# Mutating a helical minibinder against a Bacillales replication protein

Our target was a replication protein from Bacillales, or possibly one domain of it.

Target sequence: MSNVVALNNRDQPDRKPMPNDKAALLDSPQGFEVYSRELMRKVFPRLINEAYDVVYADYKRKPEIRDVVAFYFLLQSYIDGNYTRSDGSLNDRFGACFLNYETIQQHLRVDRNRINLLAAILETNGIIRTTGHYEGTKRFKWYFPSFCPHITDDGYIVNEFGETVRPDFSVYLPKRRRKERN

The site was a patch of strands and loops, with a helix contributing at one edge. Facing it was a 66-residue minibinder with two helices.

Starting binder: MKFNPQEEVMYDEFLQRFSAAHRRLQQMAENPGAVSPEQIELFIRSFRRLMADFENFLEFVERRQQ

All the structures and binding outcomes here are computational predictions, and none was measured. Each mutant was built on the best design so far, which we'll call the parent.

## Phe43→Leu

Against the parent, Phe43→Leu likely lost on binding by a wide margin. Phe43, on the binder's second helix, had rested against target Phe161, and the mutant could not be placed reliably. Leucine is also hydrophobic, so the flat aromatic ring may have been what mattered.

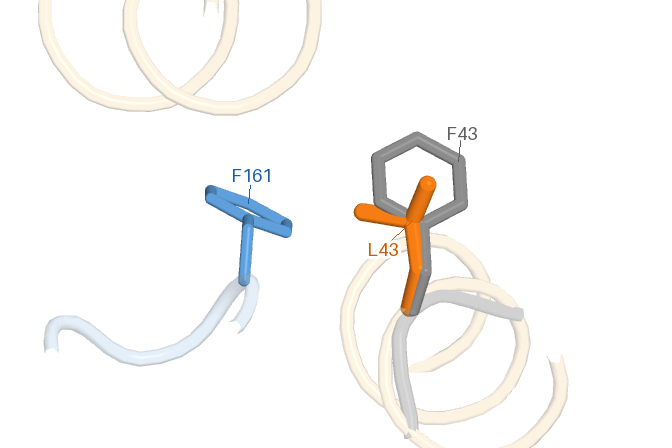
Phe43→Leu overlaid on the parent's pose near target Phe161, with the old side chain gray, the new one orange and target residues blue. The close-ups each come from a single predicted structure, whose polar contacts are dashed; some don't hold up in repeat predictions, and the text doesn't count them.

## Glu13→Leu, Arg23→Tyr and Leu50→Tyr

For this mutant, predicted affinity declined sharply, and no convincing complex emerged. On the first helix, Glu13 had formed a salt bridge with target Arg129, and Arg23 with target Glu163. Leu50 had only grazed target Phe161. Removing those charges was a plausible cause, though no mutation was tested alone.

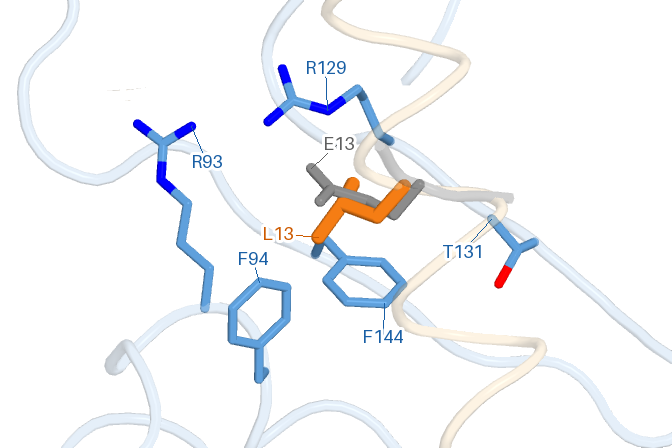
Glu13→Leu on the parent's pose, with target Arg93, Phe94, Arg129, Thr131 and Phe144.

## Arg24→Lys

With the parent as baseline, Arg24→Lys lowered predicted affinity. Arginine had hydrogen-bonded to the backbone of target Phe161 and lain along Phe161, Gly162 and Glu163. Lysine kept only the packing on Phe161. The charge was unchanged, so this loop seemed to favor arginine's broad, hydrogen-bonding tip.

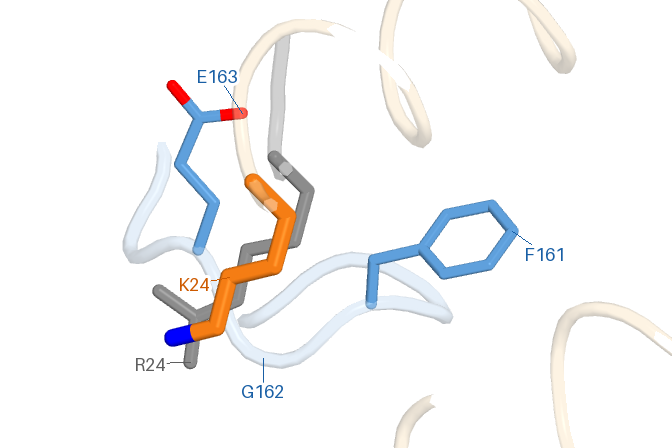
Arg24→Lys beside target Phe161, Gly162 and Glu163.

## Arg17→Leu, Ala21→Phe and Phe47→Glu

Here the predicted advantage went heavily to the parent, and the mutant's placement was uncertain. Arg17 had sat near positively charged target Arg93 and Arg129, but had also paired with target Glu160. Ala21 had packed against target Phe161, which Phe47 brushed. The lost salt bridge, crowding or a new charge among hydrophobic residues could each have hurt.

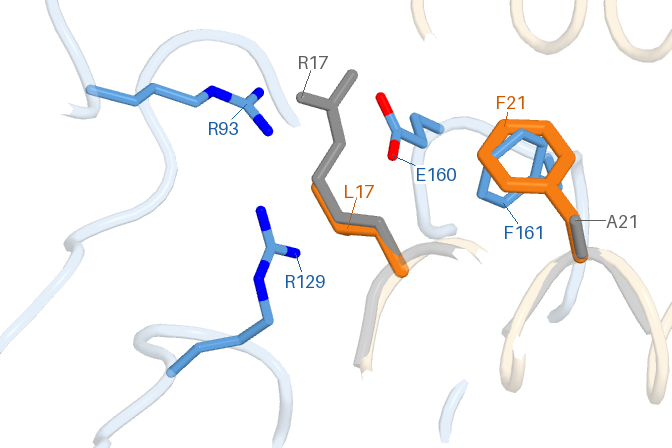
Arg17→Leu and Ala21→Phe on the parent's pose, with target Arg93, Arg129, Glu160 and Phe161.

## Ala20→Leu and Arg24→Leu

This pair likely lost badly on binding, leaving no trustworthy pose. Both original residues had touched target Phe161. Leucine's side chain cannot make Arg24's hydrogen bond, which cast suspicion on that position, although the mutations came together.

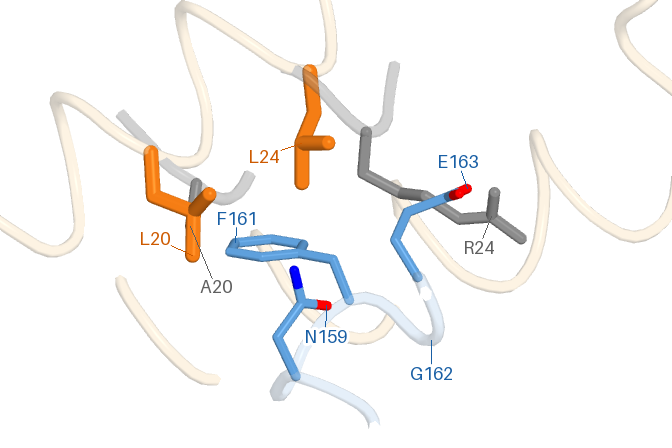
Arg24→Leu and Ala20→Leu with target Asn159, Phe161, Gly162 and Glu163.

## Gln16→Thr

For Gln16→Thr, computed affinity declined. Glutamine had packed on target Arg129 and hydrogen-bonded to the backbone of target Thr130. Threonine hardly reached Arg129 and lost the bond, though binder Glu13 now packed on Arg129. The new side chain was probably too short to reach the strand's backbone.

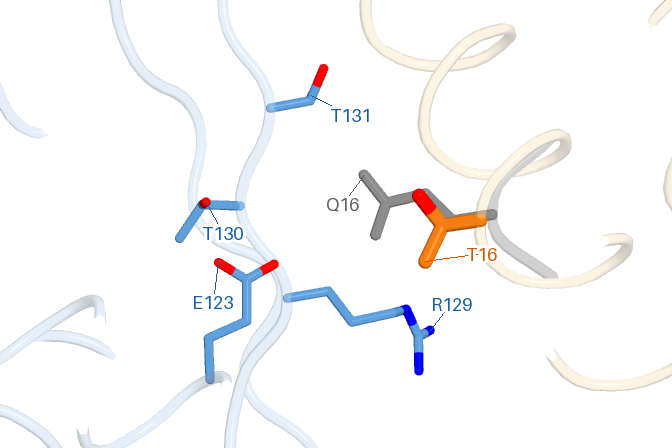
Gln16→Thr near target Glu123, Arg129, Thr130 and Thr131.

## Glu13→Asp and Asn56→Gln

Relative to the parent, these mutations raised predicted affinity. The shorter Asp13 kept the salt bridge to target Arg129 and the packing on target Phe144. On the second helix, Asn56 had lacked a steady partner, whereas the longer Gln56 hydrogen-bonded to target Tyr83.

Nearby, binder Pro5 and Met10 gained packing on target Glu135 and Phe144, respectively, while binder Glu7 came close to the like-charged target Asp92. We could not divide the credit, and both mutations entered the parent.

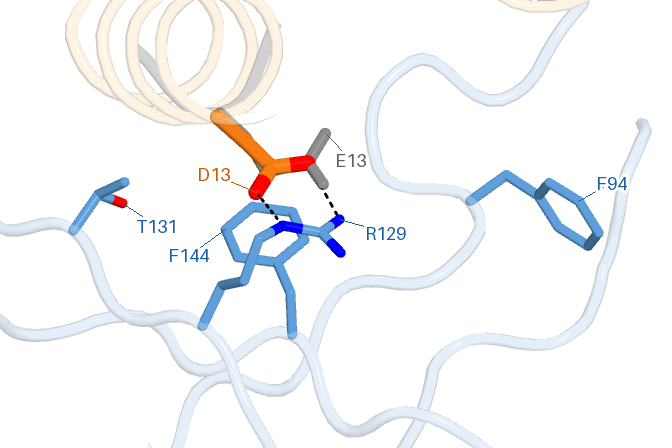
Glu13→Asp with target Phe94, Arg129, Thr131 and Phe144.

## Met10→Leu

Between Met10→Leu and the parent, the predicted advantage went to the mutant, which became the new parent. Both side chains packed on target Phe144, and binder Pro5 and Leu50 actually lost packing, so the contacts did not explain the gain. Perhaps the less flexible leucine paid a smaller price for settling against the ring.

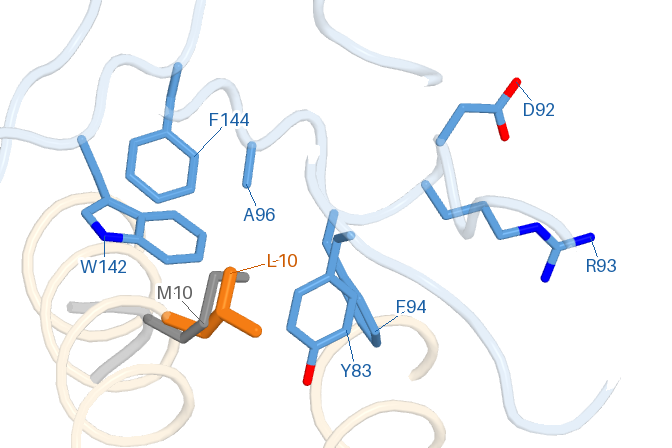
Met10→Leu among target Tyr83, Asp92, Arg93, Phe94, Ala96, Trp142 and Phe144.

## Gln16→Lys, Ala20→Leu and Phe60→Asn

Against the parent, this mutant likely won on binding. Lys16 preserved the backbone hydrogen bond to target Thr130, adding a salt bridge with target Glu123 and packing on Thr131. Leu20 offered target Phe161 more hydrophobic surface than alanine had. Phe60 had merely skimmed target Arg85, whereas Asn60 hydrogen-bonded to target Asp92. Binder Gln6 also gained a hydrogen bond to target Arg93.

All three mutations were carried forward, with their separate shares unknown. Leu20's presence here suggested that Arg24→Leu had caused the earlier pair's loss.

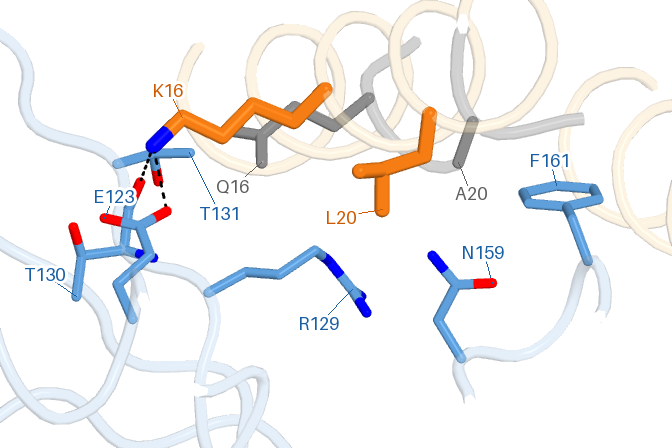
Gln16→Lys and Ala20→Leu with target Glu123, Arg129, Thr130, Thr131, Asn159 and Phe161.

## Ala21→Ile and Phe43→Thr

For this mutant, modelled affinity fell steeply. Ile21 still packed on target Phe161, while Thr43 traded the ring's packing for a hydrogen bond to that residue's backbone. Binder Arg24 gained another to target Gly162. Those bonds apparently could not offset the missing ring, the bulkier isoleucine, or both.

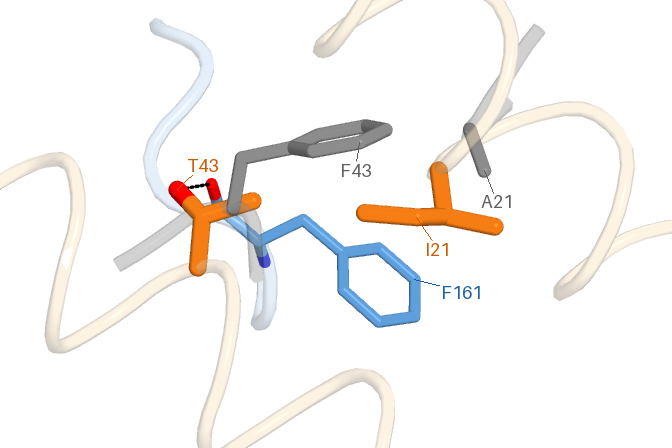
Ala21→Ile and Phe43→Thr beside target Phe161.

## Ser19→Glu

Ser19→Glu kept predicted affinity near the parent's, and the parent stayed. Neither side chain made lasting contact with the target, which probably explained the indifference. Binder Arg24 gained a hydrogen bond to the backbone of target Gly162, without evident benefit.

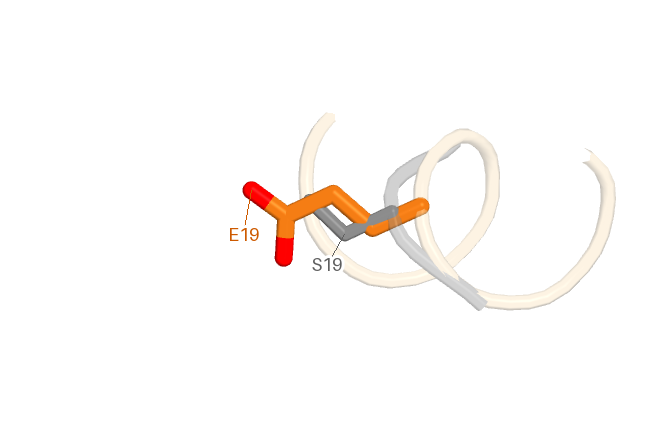
Ser19→Glu, with no target residue near enough to draw.

## Gln6→Glu, Asp12→Glu and Leu15→Arg

The binding prediction was roughly a tie, so these mutations were left behind. Glu6 turned the hydrogen bond with target Arg93 into a salt bridge, but sat near negatively charged target Asp92, and the effects may have cancelled. Glu12 packed on target Thr131 as aspartate had, and position 15 remained without a steady partner.

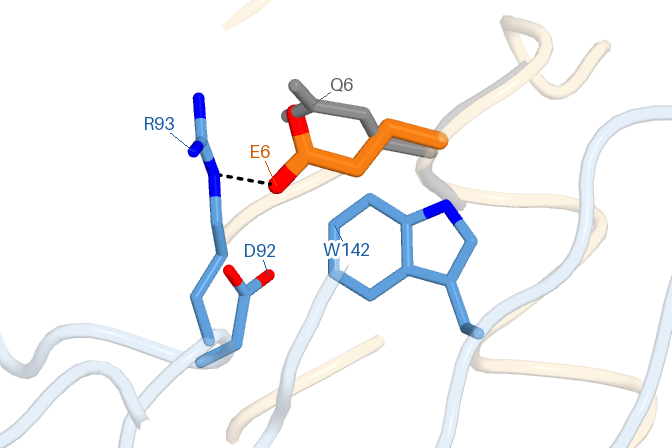
Gln6→Glu with target Asp92, Arg93 and Trp142.

## Pro5→Ser, Gln6→Glu and Asp12→Glu

This mutant likely tied on binding and was not kept. Position 5 stayed at the fringe, near target Glu135, and Glu12 still met target Thr131. Glu6 again paired with target Arg93, this time without the close approach to Asp92. Repulsion alone therefore seemed a poor explanation for the previous tie.

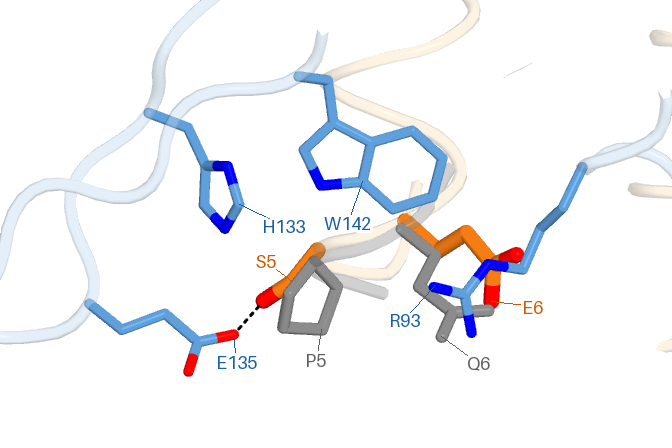
Gln6→Glu and Pro5→Ser with target Arg93, His133, Glu135 and Trp142.

## Asp12→Glu and Leu42→Ile

For this pair, expected affinity held about steady, and the parent remained. Glu12 maintained the packing on target Thr131. Ile42, like leucine, only brushed target Glu160, Phe161 and Gly162, so its shape probably mattered little. Binder Arg24's extra bond to Gly162 reappeared, again with no clear gain.

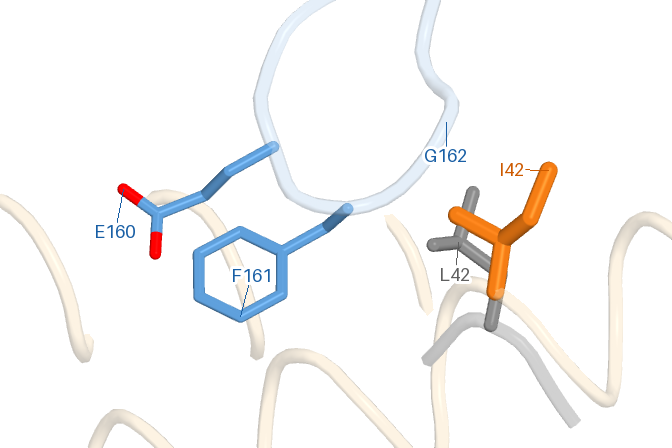
Leu42→Ile near target Glu160, Phe161 and Gly162.

## Gln6→Tyr, Arg24→Gln and Phe43→Arg

With the parent as baseline, these mutations greatly lowered predicted affinity and gave no dependable pose. Gln6 had engaged target Arg93 and Trp142, while Arg24 and Phe43 had both held target Phe161. Earlier results made the latter two mutations likely culprits, without clearing Tyr6.

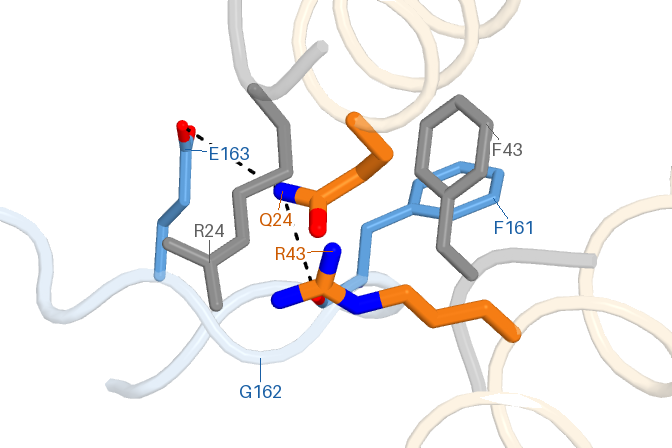
Arg24→Gln and Phe43→Arg with target Phe161, Gly162 and Glu163.

## Pro5→Ala, Phe43→Tyr and Ser46→Arg

Neither this mutant nor the parent had a clear predicted advantage, so the parent stood. Tyr43 packed on target Phe161 as phenylalanine had, supporting the idea that an aromatic ring suited this position. Arg46 retained serine's hydrogen bond to the backbone of target Glu160 and added packing there. Ala5 stayed peripheral.

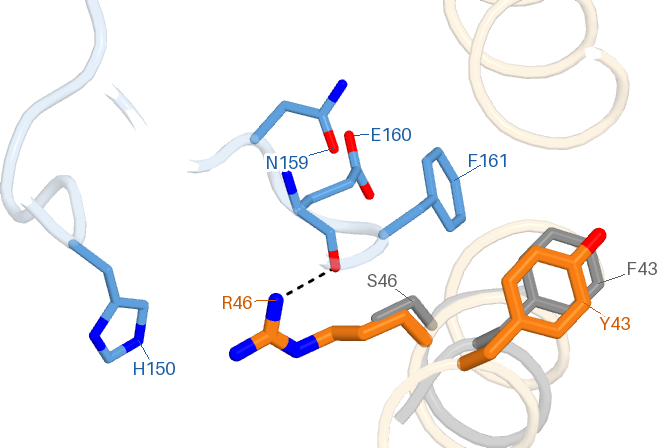
Ser46→Arg and Phe43→Tyr with target His150, Asn159, Glu160 and Phe161.

## The resulting design

The best design carried Met10→Leu, Glu13→Asp, Gln16→Lys, Ala20→Leu, Asn56→Gln and Phe60→Asn. It was predicted to bind far better than the start, with a confidently modelled interface in which Gln56 now rested on target Leu90.

Final binder: MKFNPQEEVLYDDFLKRFSLAHRRLQQMAENPGAVSPEQIELFIRSFRRLMADFEQFLENVERRQQ

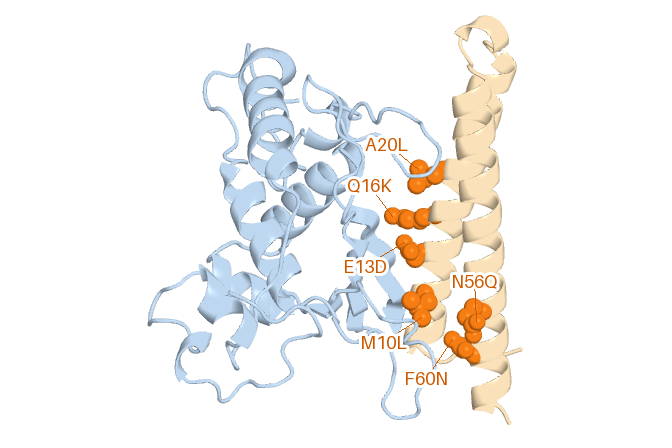
The final complex, with the target pale blue, the binder pale orange and side chains that differ from the start as orange spheres.

## What this target wanted

Above all, the predictions favored enclosing target Phe161, with an aromatic ring at binder position 43 and arginine at 24 to reach the loop's backbone. Leucine fitted at 20, while 21 seemed safest small, although larger residues were never tested alone there.

Along the target's strands, they favored leucine at binder position 10 against Phe144, an acid at 13 for Arg129, and a long hydrogen-bond donor at 16 for Thr130, with lysine also reaching Glu123. The best design kept Val9 against the target's aromatic residues, retained the Arg17 and Arg23 salt bridges to target Glu160 and Glu163, and had polar amides at 56 and 60.

The changes to avoid were removing the ring at 43, replacing Arg24, shortening position 16 and, less certainly, stripping away the salt bridges. The substitutions tried at binder positions 5, 12, 15, 19 and 42 made little predicted difference.